Interviewer: The target is a glutaredoxin family protein from a Candidatus Bathyarchaeota archaeon.

Target sequence: METVIVDGTNTKNKVFLYTLSTCGWCKKLRELLSENSVRYEYMELDKATREDQLEAVEELKARKLPVAFPITVINDETVIQGFKKDELVGALGL

Starting nanobody: QVQLVESGGGLVQVGGSLRLSCVVSGSNFSDASAGWYRQAPGKRREMVADIYIFGLIEYAGSVKGRFTISRDNAKKTSYLQMNNVKPEDTGVYYCRLERFGEYWGQGTQVTVSS

Computed backbone of the complex, before any changes:
Amino acid sequence: METVIVDGTNTKNKVFLYTLSTCGWCKKLRELLSENSVRYEYMELDKATREDQLEAVEELKARKLPVAFPITVINDETVIQGFKKDELVGALGL
Amino acid sequence: QVQLVESGGGLVQVGGSLRLSCVVSGSNFSDASAGWYRQAPGKRREMVADIYIFGLIEYAGSVKGRFTISRDNAKKTSYLQMNNVKPEDTGVYYCRLERFGEYWGQGTQVTVSS
């Protein structure tokens, strides 16, 4: 599985992002996290292997989420779809 | 407003071919995943094929090797090429679009006759 870890001093939450490499909103989301020193992991689905893409689609379907990006998963539990700055700030305690 | 209009349905002989089209009006076709679903009388609507925004394609096992989904972003159109059709392919075929919500067409009838 090709994921990238972006280190940071804020480790209060486990943060995982589903993204596309060409997605402007995904870039803005990552900028917000980096501005707040949040440690996070992300995947670029358009560059992932077919097997990883299928696994991600199955995960999203199991959570009853549309396959649309970005998607932020917090502590394996809370999901925020799209770049919703106020919602992200609130959920992450920023 | 997003609208999906299917066309190309009708009668087709067992073993024959048919091509369904779904023309999308409104915004952002190229930013959405597209799909084709079908419903036979008395059965649940089931996935036939999905083509995701990042290029992944999935087919129902019952249609693999016989059906092909494709899209033309310039024409805002998705296609389902149905080859070697069988009686069990009879049903109403719906196109589907997904971008932070889902949209459905009205459906087009496909009837496979012997």

All structures and outcomes here are computed predictions, untested by experiment.

The first step makes p.Tyr52Arg, p.Phe54Met, p.Leu56Asp and p.Glu98Ser in the binder, numbered sequentially. What do the old residues touch, and is this an upgrade or a downgrade?

Designer: In CDR2, Tyr52 meets the target's Val57 and Val67 and hydrogen-bonds to its Lys61. Phe54 nestles among target Leu20, Leu45, Asp46, Gln53, Val57, Val67 and Phe69, while Leu56 lies against target Arg50, Gln53 and Leu54. In CDR3, Glu98 touches target Pro66 and bonds to Val67's backbone.

The prediction is a large downgrade, with no reliable placement. Losing two rings and adding charges probably suits this largely hydrophobic surface poorly.

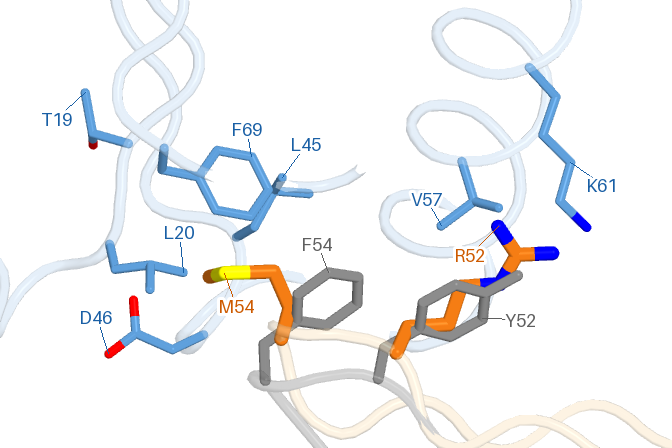
Binder swaps p.Phe54Met and p.Tyr52Arg are laid onto the parent's pose near target Leu20, Val57, Lys61 and Phe69, with old side chains gray, new ones orange and target residues blue. Dashes in these pictures mark polar contacts in a single prediction; only those that persist from model to model count as bonds in the text.

Interviewer: Next come p.Ser33Asn and p.Ile57Asp. Ser33, in CDR1, grazes target Val67, and Ile57, in CDR2, makes a backbone hydrogen bond with target Arg50. Is this predicted to bind better?

Designer: Yes, predicted better, and it becomes the parent. Asn33 bonds to the target's Val67 backbone, and Asp57 adds a salt bridge to its Arg50. Leu56 also reaches target Val57, though Glu98's bond and the Ile53 and Phe100 contacts with target Phe69 lapse. Either new polar link could explain the gain.

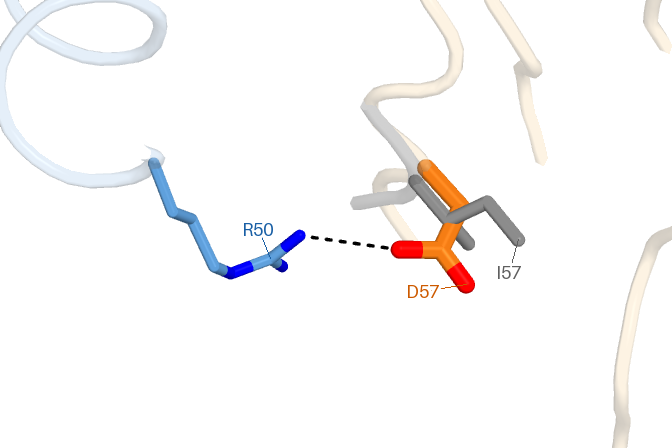
Binder swap p.Ile57Asp is shown with target Arg50.

Interviewer: What about p.Phe54Leu with p.Asp57Tyr, replacing the nestled ring and the partner of target Arg50? Gain or loss?

Designer: Seemingly a large loss, as the model cannot place the binder with confidence. Leucine may underfill the ring's pocket, and tyrosine cannot form the salt bridge.

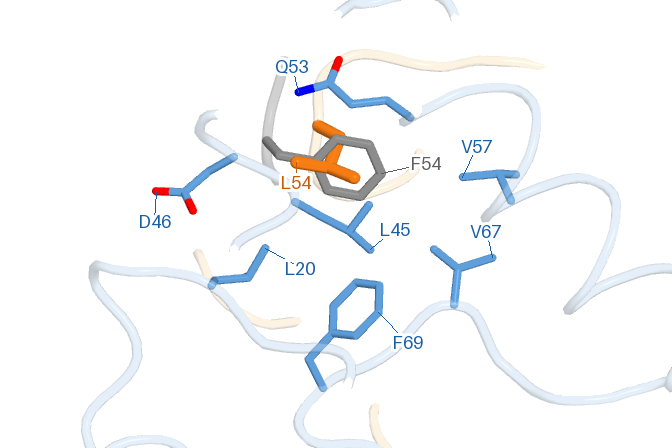
Binder swap p.Phe54Leu is shown amid target Leu20, Leu45, Val57, Val67 and Phe69.

Interviewer: Take p.Tyr52Ile and p.Ile53Met. Tyr52 spans the target's two valines and Lys61, and Ile53 rests against its Leu20. Is the interaction likely to be reinforced?

Designer: No, likely badly undermined, and the binder's position becomes uncertain. Isoleucine has neither tyrosine's flat ring nor its hydroxyl, a plausible cause, though methionine may contribute.

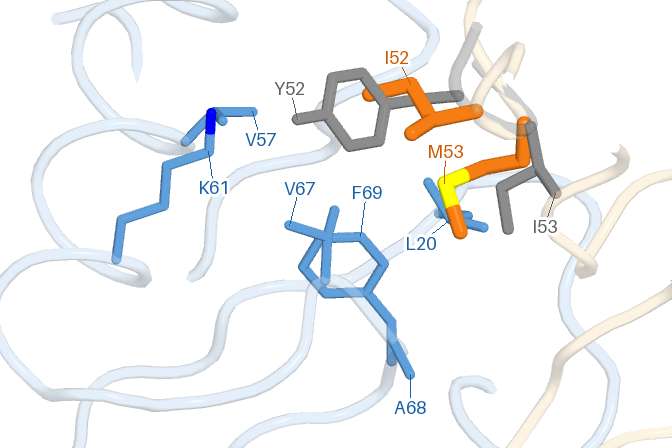
Binder swaps p.Tyr52Ile and p.Ile53Met appear near target Leu20, Val57, Lys61 and Val67.

Interviewer: Now p.Tyr52Phe and p.Leu56Val, where Tyr52 bonds to target Lys61 and Leu56 covers target Arg50, Gln53, Leu54 and Val57. Upgrade or downgrade?

Designer: A predicted downgrade. Phe52 keeps both valine contacts but loses the hydrogen bond, and the shorter Val56 reaches only target Leu54. Those losses apparently outweigh new contacts from Ile53 to target Phe69 and Phe100 to target Gly82.

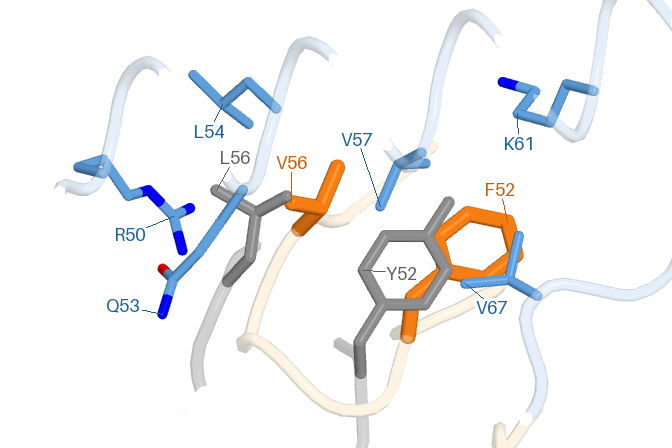
Binder swaps p.Leu56Val and p.Tyr52Phe appear with target Arg50, Leu54, Val57 and Lys61.

Interviewer: With p.Asn33Val and p.Phe54Leu, the swaps fall on the partner of target Val67's backbone and on the pocket ring. Is this the better binder?

Designer: No, predicted far worse, with no trustworthy arrangement. Valine's side chain cannot hydrogen-bond. Both poor variants carrying leucine at binder position 54 share that swap, which makes it a suspect without isolating it.

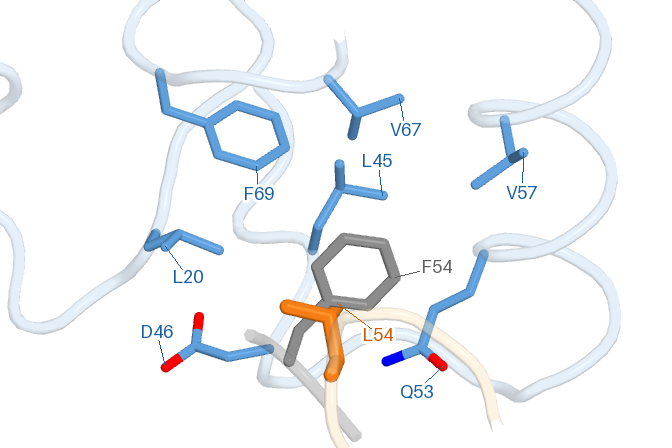
Binder swap p.Phe54Leu is drawn with target Leu20, Leu45, Val67 and Phe69.

Interviewer: Consider p.Asn33Arg and p.Phe100His. Asn33 bonds to target Val67, while Phe100, in CDR3, has no stable contact in this parent. Gain or loss?

Designer: A predicted loss. Neither new residue holds the target, and Tyr52 loses its bond to target Lys61, although Phe54 gains a backbone bond with target Gln53. Arginine may be too long to replace asparagine's close-range link.

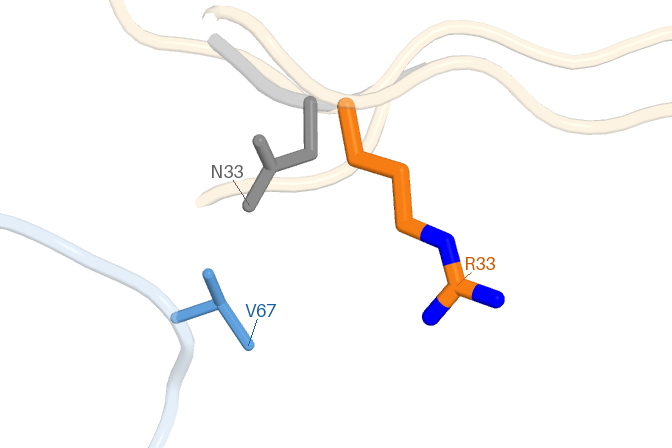
Binder swap p.Asn33Arg is shown with target Val67.

Interviewer: Do p.Phe54Met and p.Leu56Ser, at the ring in the pocket and the leucine against the target's helix, reinforce the interaction?

Designer: No, they likely weaken it greatly, and no dependable complex emerges. Flexible methionine and small, polar serine probably give up too much shaped hydrophobic surface.

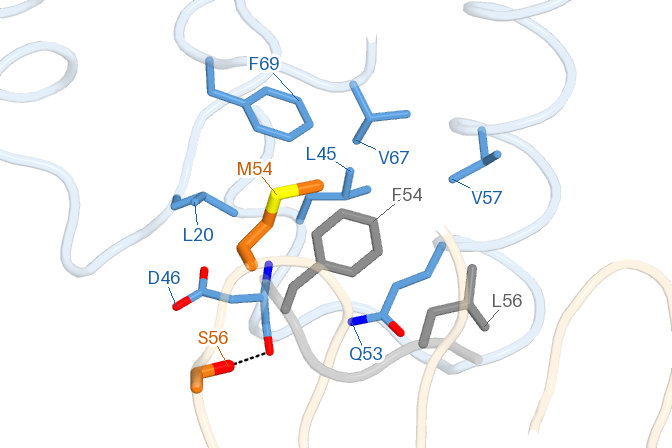
Binder swaps p.Phe54Met and p.Leu56Ser appear near target Leu20, Gln53, Val57 and Phe69.

Interviewer: Then p.Asn33Lys and p.Glu98Val. Asn33 bonds to target Val67, and Glu98 now only brushes target Pro66 and Val67. Upgrade or downgrade?

Designer: A large predicted downgrade, leaving the docking unresolved. Both swaps remove polar groups suited to the exposed backbone of this target loop, which may be why.

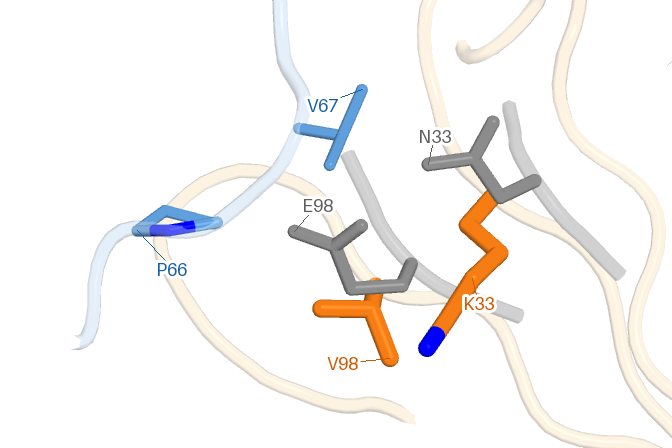
Binder swaps p.Glu98Val and p.Asn33Lys are drawn with target Pro66 and Val67.

Interviewer: The next step combines p.Ala34Pro, p.Glu58Leu, p.Arg99Phe and p.Gly101Glu. Only Glu58, in CDR2, has a steady contact, a salt bridge with target Lys61. Is this predicted to bind better?

Designer: Yes, predicted far better, and it is the new parent. Leu58 lies against target Leu54 and Phe99 against target Ala68, while Pro34 and Glu101 make no lasting contact. The binder's Asp50 takes over the bridge to target Lys61, Glu98 regains its bond to target Val67, and Phe54 makes a backbone bond with target Gln53.

Adding hydrophobic contact while keeping the lysine paired plausibly helps. So might removing an acid that, in the starting design, sits near the target's own Glu58. No single swap can take the credit.

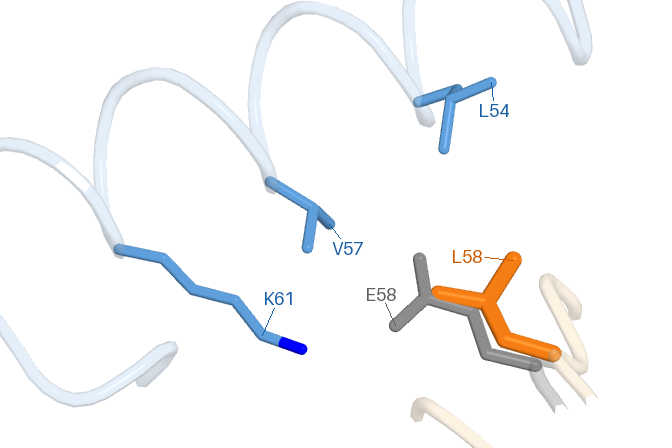
Binder swap p.Glu58Leu is shown with target Leu54, Val57 and Lys61.

Interviewer: How about p.Ile53Ser and p.Phe99Gly, where Ile53 touches target Leu20 and Phe99 touches target Ala68? Gain or loss?

Designer: A predicted gain, so both carry forward. Ser53 only skims target Leu20, and Gly99 only skims target Pro66 and Ala68. These thinner contacts don't explain the improvement; perhaps smaller residues let the loops settle.

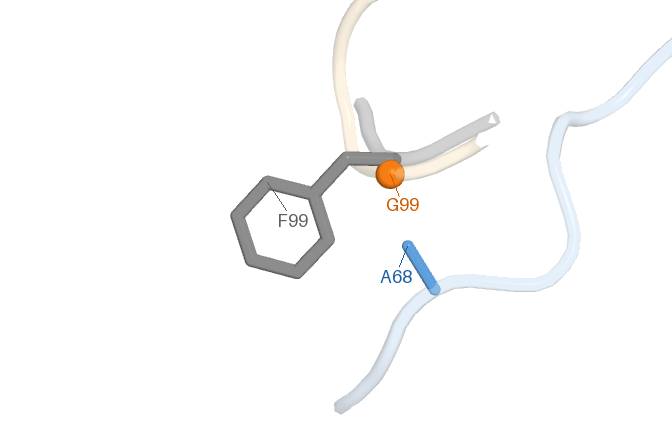
Binder swap p.Phe99Gly is shown with target Ala68.

Interviewer: Is the interaction reinforced by p.Asn33Ala and p.Tyr52Ala, at the residues that hydrogen-bond to target Val67 and Lys61?

Designer: No, likely severely undermined, with no convincing fit. Alanines can supply neither side-chain bond, and removing the ring probably leaves a gap over the target's valines.

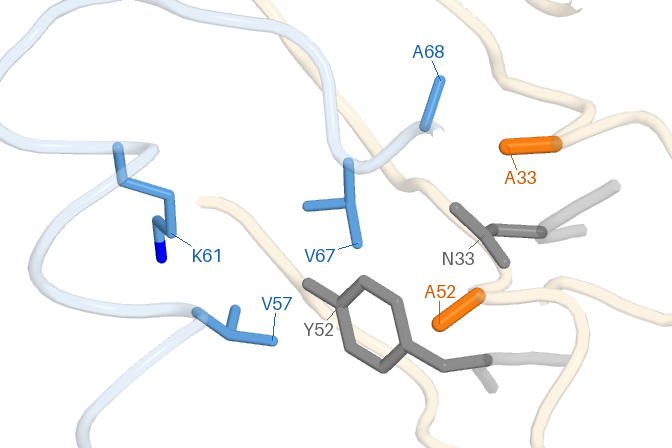
Binder swaps p.Tyr52Ala and p.Asn33Ala appear with target Val57, Lys61, Val67 and Ala68.

Interviewer: Now p.Ala32Ser and p.Asp57Pro. Ala32, in CDR1, has no steady contact, while Asp57 holds target Arg50 by backbone bond and salt bridge. Upgrade or downgrade?

Designer: A large downgrade in the prediction. Neither new residue engages the target. Leu58 also leaves target Leu54, and Glu98 lets go of target Val67. Proline restricts the backbone and has no amide hydrogen, so it may distort this stretch of CDR2.

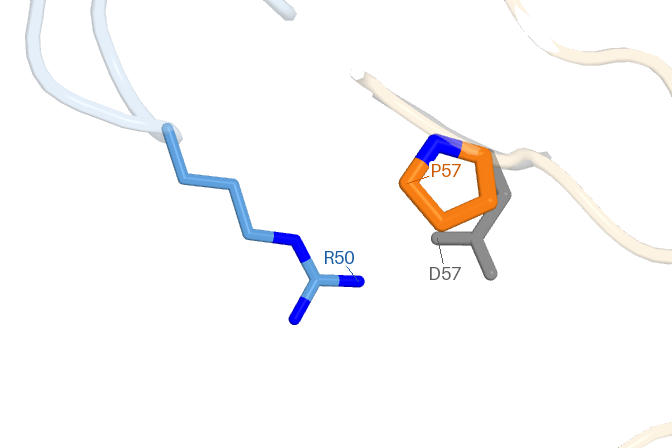
Binder swap p.Asp57Pro is shown with target Arg50.

Interviewer: Take p.Tyr52Ile, p.Phe54Arg, p.Leu56Tyr and p.Phe100Thr. The first three positions cover the target's helix and pocket, and Phe100 now lies against its Ala68, Phe69, Gln81 and Gly82. Is this the better binder?

Designer: No, predicted far worse, and the model finds no secure placement. Arginine brings charge to a mostly oily pocket, but with three rings removed, the blame cannot be assigned.

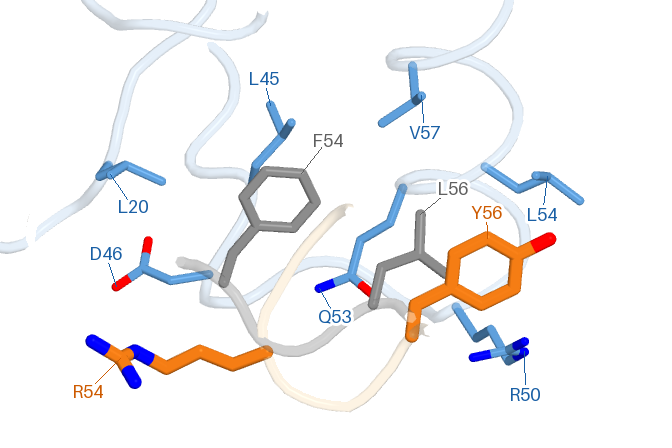
Binder swaps p.Leu56Tyr and p.Phe54Arg are laid onto the parent's pose near target Leu20, Leu45, Arg50 and Leu54.

Interviewer: And p.Phe54Ile with p.Phe100Gly, replacing the pocket ring and the ring beside target Gln81? Gain or loss?

Designer: Seemingly a large loss. Ile54 still meets target Leu20, Leu45, Gln53 and Phe69, with a backbone bond to Gln53, but misses Asp46, Val57 and Val67. Gly100 merely grazes target Pro66, and Glu98 loses its packing against target Val67. Both patches appear to need more bulk.

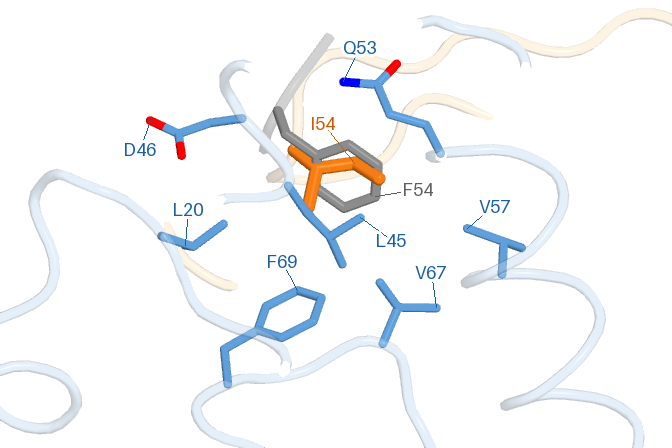
Binder swap p.Phe54Ile is drawn among target Leu20, Leu45, Gln53, Val57, Val67 and Phe69.

Interviewer: Next are p.Ser53Arg, p.Phe54His, p.Asp57Ser and p.Phe100Leu. Ser53 brushes target Leu20, Asp57 pairs with target Arg50, and the phenylalanines cover their two patches. Is the interaction reinforced?

Designer: No, likely greatly weakened, with no credible binding position. Histidine is aromatic but smaller and more polar, so a ring alone may not satisfy the pocket. The other swaps cloud that reading.

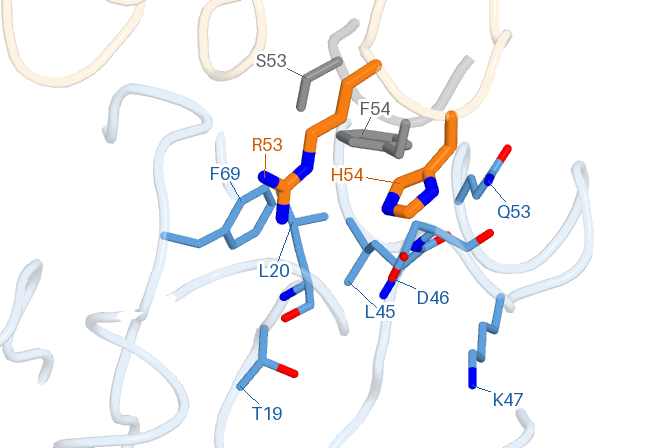
Binder swaps p.Phe54His and p.Ser53Arg are laid onto the parent's pose near target Leu20, Leu45, Asp46 and Phe69.

Interviewer: What of p.Tyr52Arg and p.Ser53Met, at the tyrosine bonded to target Lys61 and the serine near target Leu20? Upgrade or downgrade?

Designer: A large predicted downgrade, with the docking in doubt. Arginine would put positive charge near the target's lysine and valines, and methionine might crowd the neighboring pocket.

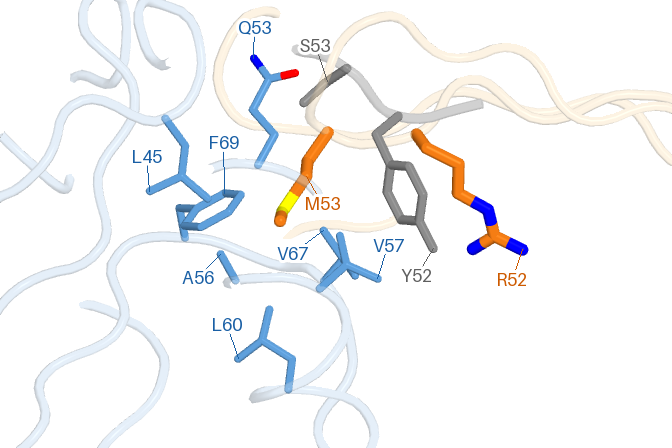
Binder swaps p.Ser53Met and p.Tyr52Arg appear with target Leu45, Val57, Val67 and Phe69.

Interviewer: Consider p.Asn33Ile and p.Glu98Val. Both old residues bond to target Val67's backbone, and Glu98 also rests against Pro66 and Val67. Is this predicted to bind better?

Designer: No, predicted far worse. Ile33 touches target Val67 without bonding, Val98 has no stable contact, and Phe100 slips off target Ala68 and Gln81. Hydrophobic contact apparently cannot replace these polar links.

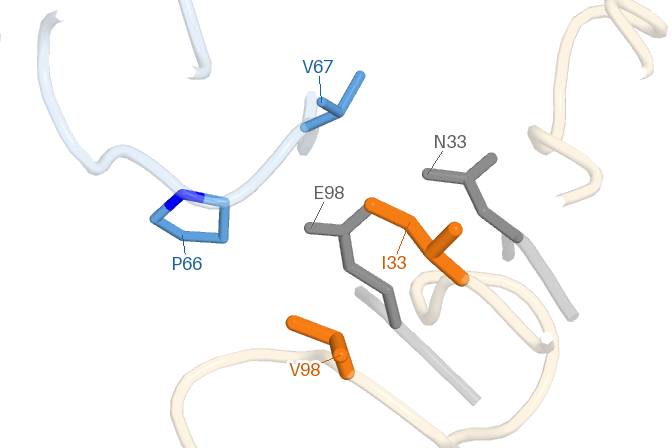
Binder swaps p.Glu98Val and p.Asn33Ile are shown with target Pro66 and Val67.

Interviewer: Then p.Asn28Asp and p.Asp57Ile. Asn28, in CDR1, has no steady contact, and Asp57 has both its links to target Arg50. Gain or loss?

Designer: Seemingly neither; the prediction is a wash, and the parent stays. Asp28 makes no lasting contact, while Ile57 keeps the backbone bond without the salt bridge. That suggests the bridge is dispensable, and hints that Asn33 matters more in the second step.

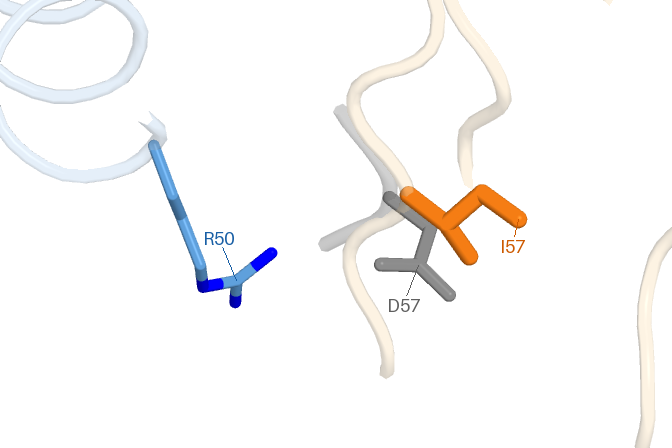
Binder swap p.Asp57Ile is shown with target Arg50.

Interviewer: Which design comes out best overall?

Designer: The one carrying p.Ser33Asn, p.Ala34Pro, p.Ile53Ser, p.Ile57Asp, p.Glu58Leu, p.Arg99Gly and p.Gly101Glu. It is predicted to bind far better than the start, with a confidently modelled interface.

Its sequence: QVQLVESGGGLVQVGGSLRLSCVVSGSNFSDANPGWYRQAPGKRREMVADIYSFGLDLYAGSVKGRFTISRDNAKKTSYLQMNNVKPEDTGVYYCRLEGFEEYWGQGTQVTVSS

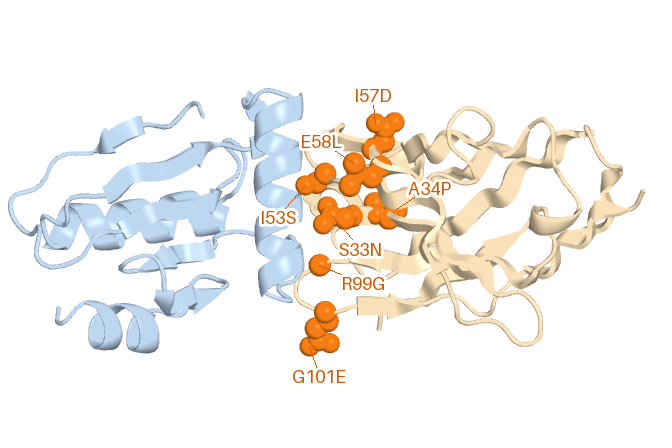
The whole final complex shows the target in pale blue and the binder in pale orange, with side chains that differ from the start as orange spheres.

Interviewer: What does this target want from a binder?

Designer: The predictions favor a hydrophobic center in CDR2: Phe54 in the pocket around target Leu20, Leu45 and Phe69, Tyr52 across the target's valines with its hydroxyl toward Lys61, and Leu56 and Leu58 along the helix bearing target Leu54. In CDR3, they favor Phe100 against target Ala68, Phe69, Gln81 and Gly82.

Around that center, they favor Asn33 and Glu98 bonding to the target's Val67 backbone, and binder Asp50 pairing with target Lys61. Binder position 57 accepts aspartate or isoleucine, both keeping the backbone bond to target Arg50, and small residues do well at binder positions 53 and 99.

Since the swaps always come in groups, individual roles remain inferences. Still, the predictions argue against shrinking or charging the binder's three rings, shortening Leu56, putting proline at its position 57, or replacing Asn33 and Glu98 with hydrophobic side chains.